# Shaping a nanobody against a bacterial lumazine-binding protein

The starting design is a 125-residue nanobody that meets its target, a bacterial lumazine-binding protein, through all three complementarity-determining regions (CDRs). Every structure and effect described here is computed by modelling the interface, and none is measured.

Target sequence: MTNDTLDIQRIRQTVQLYFDGMYRSDVEKLKKAFHPSAALMGYFSGNLTRLPLEKWLEMVAARPSPAKNGEEYNMSLVSMDLTETVAVVKVRDYYLGLWFTDYLSLLKIEDTWRIVNKIFHHEPKVKAL

Starting design: QVQLVESGGGSVQAGGSLRLSCAASGTISSFATVGWFRQAPGKEREGVAALYPLFDNTYYADSVKGRFTVSLDNAKNTVYLQMNSLKPEDTALYYCAASPLLDPRGRPSVKAPYWGQGTQVTVSA

In silico complex, binder last:
């Protein structure tokens, strides 16, 4: 097994922690997937949104999970671009009634991969204010 | 099961102001979309304003931008709609609604959202 093959498997494991954390509102899995200094950015309802990880995790914990609400699981990896210790992963996820496209930036730290940034887009598109 | 109770409606002259309140029996910030809707006689219900606690973000319909402000008081578990510079076309039955799903257009149109009974706002010319 090459180093690239092992890195691809470990990145997929981190992305699966992200998916499971989102679907079940599992804050501990999300903490394992993300670097603590990570942030989320994107446009929601036409407004630029920036959430530090800690604030986002609080809001995730404050609500029933998609799984508890009976939402069907629909989360998948679309593409991965890996160079040595850095990677970008594009994913599609159905979350709380909307389709999101996320671009996740990952960094290799020791033998694990951590998401250091998430940018997102939701459908349907809404004009900026 | 969450109950929503609106108050603050009434009659006012054009140019006036009203503040609507929506008190919730459950934790209002746990919903993905919390908002105000209105329905004038003979018209379809439309979204007026919404809050998205997960994104710390708001929505306003074009017809009310700059005149209406939606806000949330977590301690009182209450959502407010401050309505300024009221016009006769703002006359409608105003509903508070909450949904476990995101609706970026301020319309929790998904299955079984929680609704209040509505409060009447009448703006005379």

Numbering runs sequentially along each chain, without an antibody scheme. The binder's CDR1 lies against target Arg63, while CDR2 and CDR3 share target Phe44 and Phe100 and spread over neighbouring strands and loops. Each design is made from the current lead, the best so far, and compared with it.

## Design 1: F55W

Binder Phe55, in CDR2, packs against target Phe44, Thr49, Phe100 and Phe120. The F55W variant is predicted to be a weaker binder. Tryptophan keeps these partners and adds target Leu51, but the salt bridge from binder Asp56 to target Lys55 disappears. The larger ring may shift the loop.

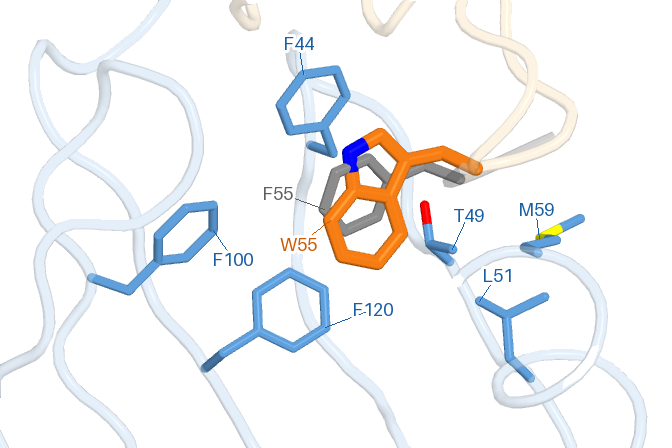
F55W beside target Phe44, Phe100 and Phe120, with the old side chain gray, the new one orange and target residues blue. Only one of the repeated predictions is pictured each time, with dashes for its possible hydrogen bonds; the discussion ignores those that don't recur across predictions.

## Design 2: F55Q, D56K and R105S

These replacements affect binder Phe55 on its aromatic patch, Asp56 in its salt bridge with target Lys55, and CDR3 Arg105, which grazes target Pro124, Lys125 and Val126. The complex is expected to form far less readily, and no reliable pose emerges. Lost aromatic packing and repulsion between lysines are plausible causes, but their effects cannot be separated.

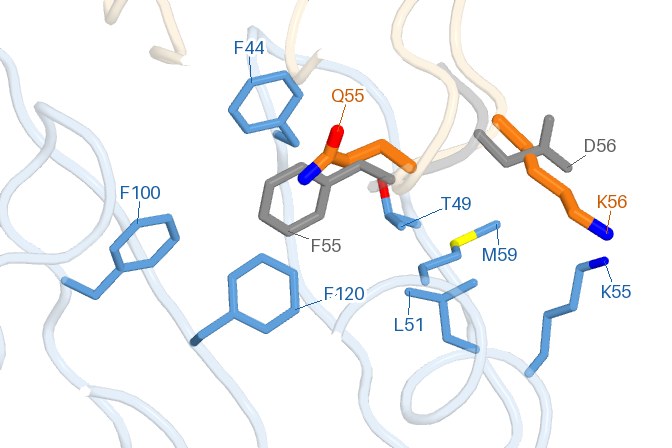
F55Q and D56K near target Phe44, Lys55, Phe100 and Phe120.

## Design 3: L102T

Binder Leu102, in CDR3, rests on target Phe44, Leu96, Leu98 and Phe100, and forms a backbone-to-backbone hydrogen bond with that Leu96. L102T produces much looser predicted binding, and the model cannot place the binder with confidence. Threonine is probably too short and polar for this hydrophobic site.

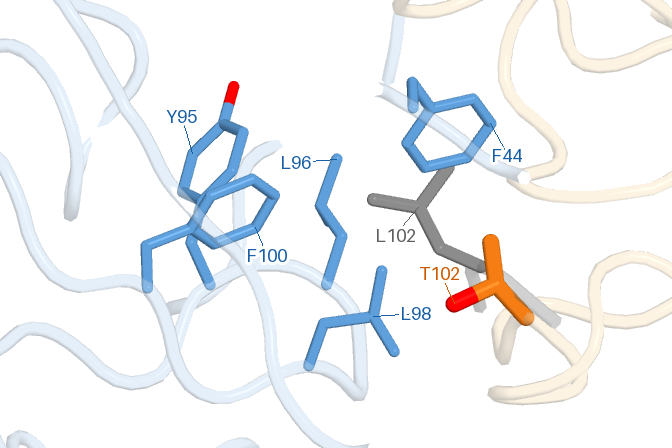
L102T among target Phe44, Leu96, Leu98 and Phe100.

## Design 4: A32E

Binder Ala32, in CDR1, only brushes target Arg63 and Leu96. With A32E, the nanobody is predicted to be a far weaker binder, with no dependable pose. Although glutamate could in principle pair with the arginine, there may be too little room for a larger, charged group.

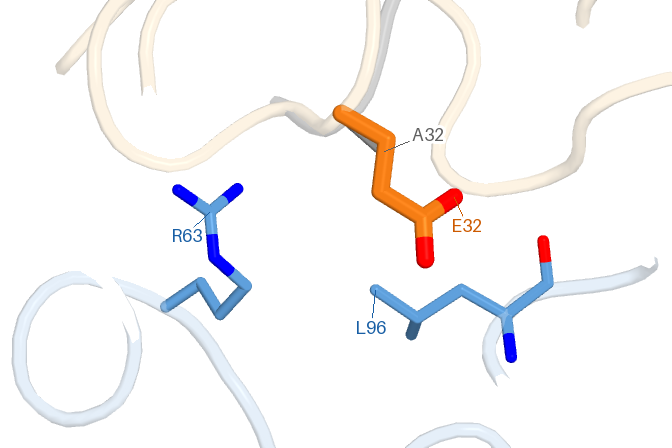
A32E near target Arg63 and Leu96, with the variant superimposed on the earlier pose.

## Design 5: L101G

Binder Leu101, in CDR3, packs against target Leu96. If the binder undergoes L101G, the complex is expected to form less readily. Glycine makes only glancing contact with that leucine, so the cost likely reflects lost hydrophobic packing and perhaps a more flexible loop.

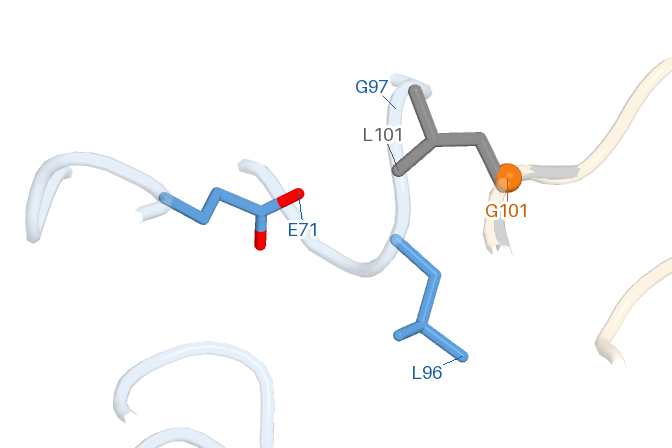
L101G beside target Glu71, Leu96 and Gly97.

## Design 6: F55K

Binder Phe55, seated against the three target phenylalanines and Thr49, now becomes lysine. Predicted binding is much looser, and the binder's placement is uncertain. A charged amine is probably a poor substitute for a ring in such nonpolar surroundings.

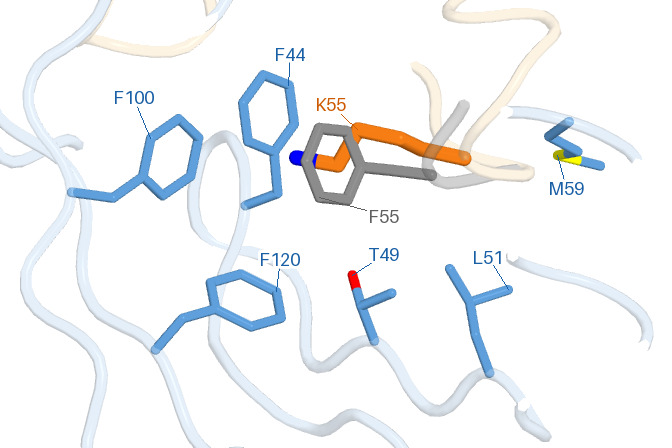
F55K near target Phe44, Phe100 and Phe120, with the variant overlaid on the earlier pose.

## Design 7: P104S

Binder Pro104, in CDR3, contacts target Phe44, Ser45, Leu98 and His122, and its backbone hydrogen-bonds to that Ser45. The P104S variant is modelled as a far weaker binder and finds no convincing pose. Proline likely supplies both nonpolar surface and a constrained backbone, which serine lacks.

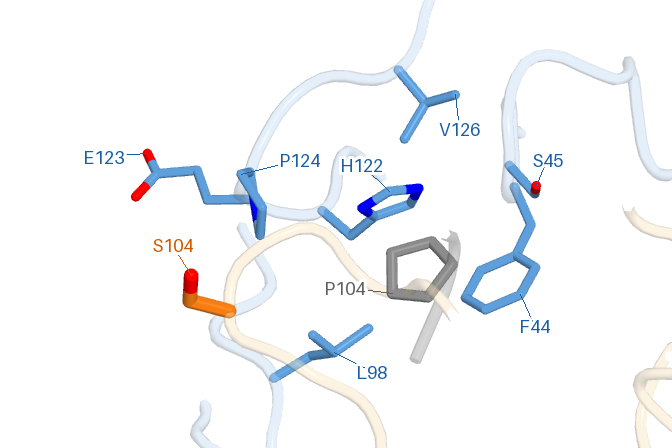
P104S near target Phe44, Ser45, Leu98 and His122, with the variant superimposed on the earlier pose.

## Design 8: P104S, K111E and P113Y

The same replacement of binder Pro104 is joined by two at CDR3 Lys111 and Pro113, neither of which touches the target consistently. This complex is expected to form much less readily, again without a reliable pose. P104S alone does as much, so the result says little about the other two.

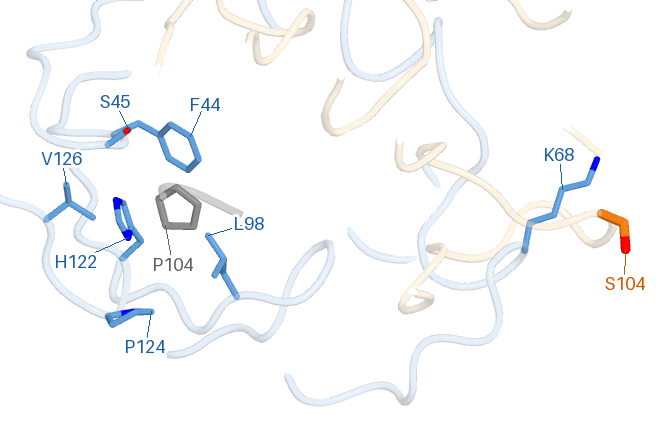
P104S near target Phe44, Ser45, Leu98 and His122, with the variant overlaid on the earlier pose.

## Design 9: P100N, L101S and L102M

Binder Pro100 lightly touches target Asn69 and Leu96, while binder Leu101 and Leu102 cover the hydrophobic surface around Leu96. Replacing all three produces far looser predicted binding and leaves the pose unresolved. Packing and loop shape may both suffer, but no single replacement can be blamed.

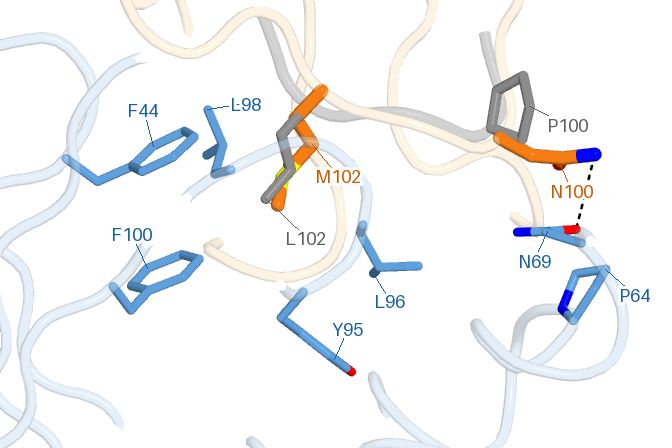
L102M and P100N near target Phe44, Asn69, Leu96 and Leu98.

## Design 10: N57K

Binder Asn57, in CDR2, hydrogen-bonds to the backbone of target Phe44 and to target Asn47 and Thr49, also packing against Asn47. The N57K variant is predicted to be a weaker binder.

Lysine instead bonds to the backbone of target Leu48 and lies on Thr49. A few contacts appear elsewhere, but binder Thr58 loses its bond to target Asn47, and binder Leu102 and Pro104 stop packing on target Phe44. The long side chain seems to unseat the binder from this central ring.

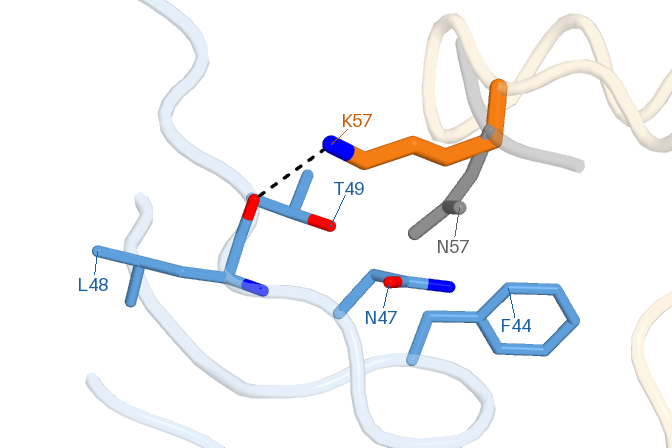
N57K beside target Phe44, Asn47, Leu48 and Thr49.

## Design 11: N57S

Binder Asn57, with its bonds to target Phe44, Asn47 and Thr49, now becomes serine. The complex is expected to form more readily, and this design becomes the current lead.

Serine keeps the hydrogen bonds to the Phe44 backbone and Asn47, and adds packing on Phe44. Binder Leu54 gains contact with target Trp56, while binder positions 55 and 57 both leave target Thr49. A smaller polar residue probably lets CDR2 settle closer.

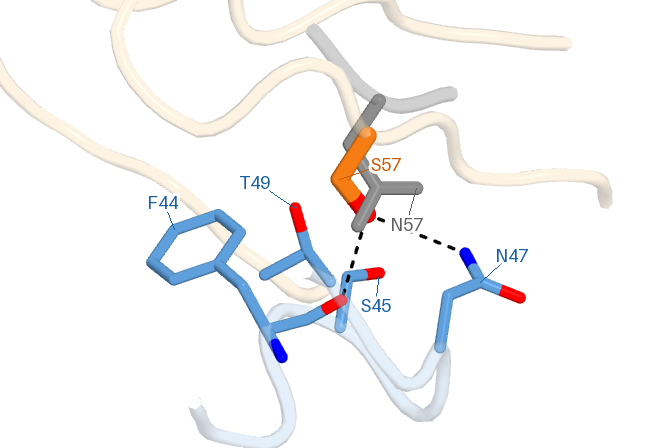
N57S beside target Phe44, Ser45, Asn47 and Thr49.

## Design 12: L102R

Binder Leu102, lying among target Phe44, Leu96, Leu98 and Phe100, becomes arginine. Compared with the current lead, this produces much looser predicted binding and no trustworthy pose. As with threonine, the likely problem is polarity in a hydrophobic site, here compounded by bulk and charge.

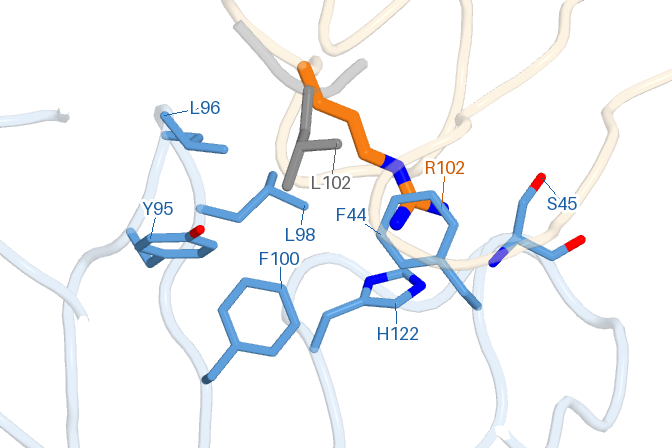
L102R near target Phe44, Leu96, Leu98 and Phe100, with the variant superimposed on the earlier pose.

## Design 13: T58W

Binder Thr58, in CDR2, makes a backbone hydrogen bond to target Asn47. The T58W variant is predicted to be a stronger binder and takes over as the current lead, retaining N57S.

Tryptophan keeps that bond, adds packing and side-chain hydrogen bonding with Asn47, and bonds through its backbone to target Ser45. The indole, with its broad face and hydrogen-bond donor, appears to suit this polar edge.

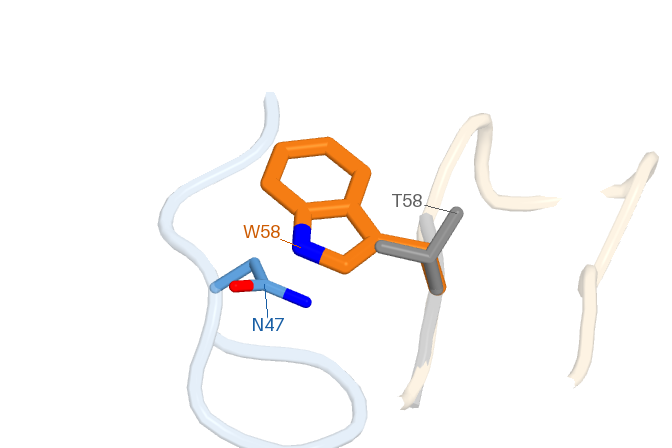
T58W beside target Asn47.

## Design 14: S30T

Binder Ser30, in CDR1, packs on target Arg63 and hydrogen-bonds to it through the backbone. With S30T, the complex is expected to form about as readily, so the current lead stands. Threonine keeps the packing without the bond, suggesting that this bond matters little or that the added methyl group compensates.

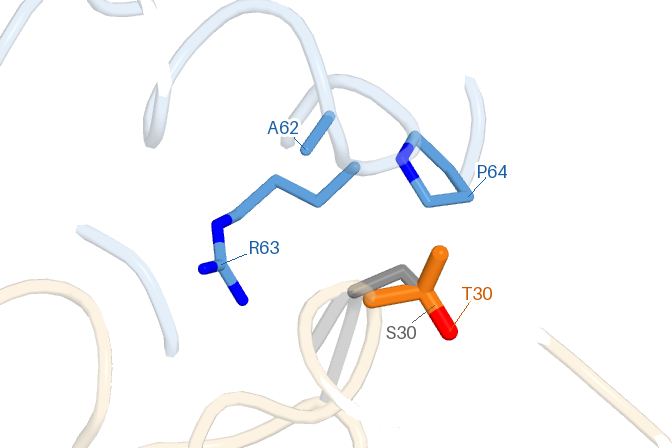
S30T beside target Ala62, Arg63 and Pro64.

## Design 15: R105D, G106F and K111E

In the current lead, binder Arg105 packs on target Pro124, while Gly106 and Lys111, also in CDR3, have no lasting target contact. Together, the three replacements produce tighter predicted binding, and all are carried forward.

Binder Asp105 only skims target Pro124 and Lys125, and Phe106 and Glu111 make no consistent contact. However, the backbone of binder Leu102 gains a hydrogen bond to target Lys125. A more negative CDR3 may suit the target's lysine-bearing tail, or the loop may change shape, but no replacement can be credited individually.

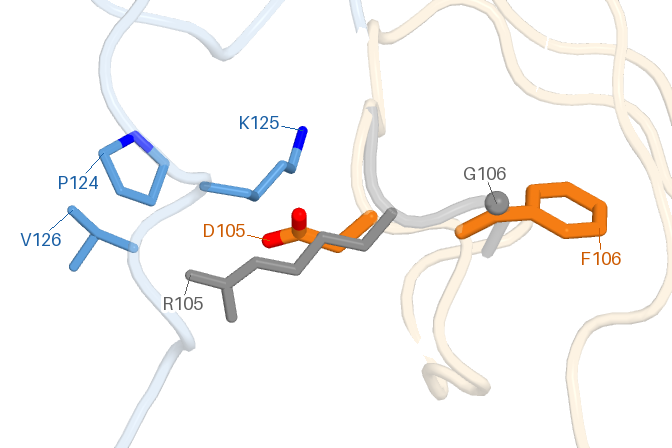
R105D and G106F near target Pro124, Lys125 and Val126.

## Design 16: V34L

Binder Val34, in CDR1, makes no sustained contact with the target. The V34L variant is predicted to be about as effective a binder as the current lead and is not kept. Leucine likewise stays off the target, and a new salt bridge between binder Glu111 and target Lys125 brings no evident gain.

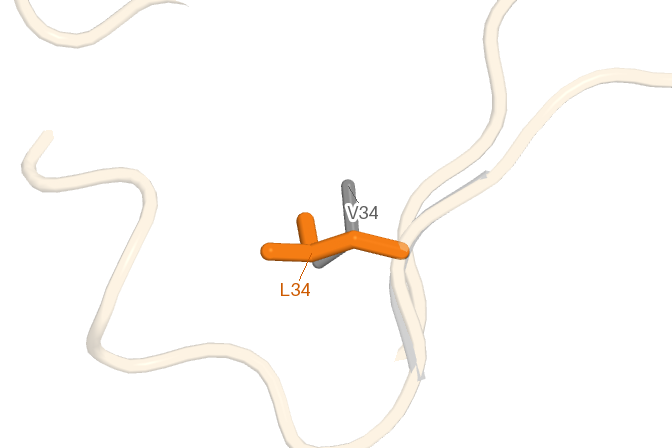
V34L, with no target residue close enough to be drawn.

## Design 17: S57F

Binder Ser57 packs on target Phe44 and hydrogen-bonds to its backbone and to target Asn47. If the binder undergoes S57F, the complex is expected to form far less readily.

Phenylalanine packs on Asn47 but loses both bonds. Binder Pro53 gains contact with target Arg63, yet binder Ser30 loses its bond to that arginine, and binder Tyr52 and Leu54 lose packing on target Ser45 and Tyr95, respectively. As with lysine, a large side chain here seems to disturb the wider interface.

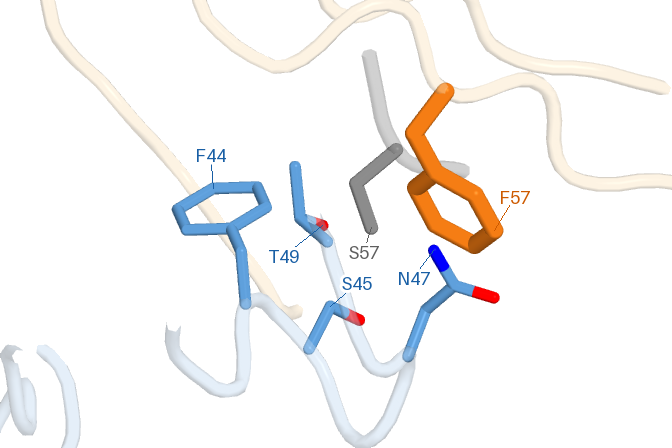
S57F beside target Phe44, Ser45, Asn47 and Thr49.

## What the target wants from a binder

The best design overall is design 15, carrying N57S, T58W, R105D, G106F and K111E. Its modelled interface is confident, and its predicted binding is far stronger than that of the starting design.

Final design: QVQLVESGGGSVQAGGSLRLSCAASGTISSFATVGWFRQAPGKEREGVAALYPLFDSWYYADSVKGRFTVSLDNAKNTVYLQMNSLKPEDTALYYCAASPLLDPDFRPSVEAPYWGQGTQVTVSA

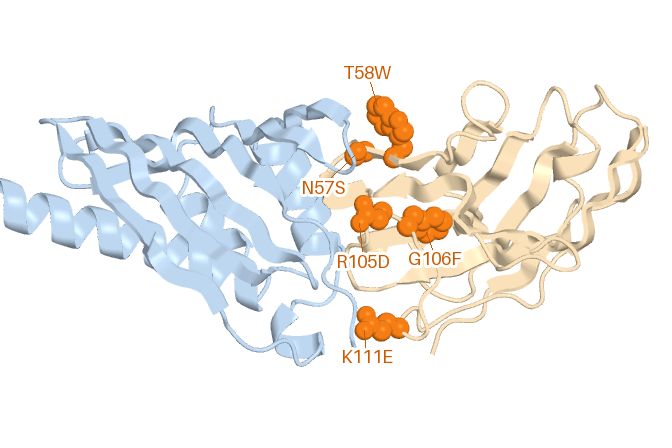
The whole final complex, with the target pale blue, the binder pale orange and side chains that differ from the start as orange spheres.

The predictions favor nonpolar cover for the target surface formed by Phe44, Leu96, Leu98, Phe100 and Phe120. In the binder, this means phenylalanine at 55, leucine at 101 and 102, and proline at 104. Binder Tyr52 and Leu54 also pack against the target, though neither is varied here.

Along target Ser45 and Asn47, the predictions favor a small hydrogen-bonding residue at binder position 57 and tryptophan at 58. Near the target's tail, they favor binder Asp105, Phe106 and Glu111 as a set. Binder Arg107 still lies close to the like charge of target Lys127, and its replacement remains untested.

The binder changes to avoid, on these predictions, are polar or charged residues at 55 and 102, a larger ring at 55, long or bulky side chains at 57, glutamate at 32, glycine at 101 and serine at 104.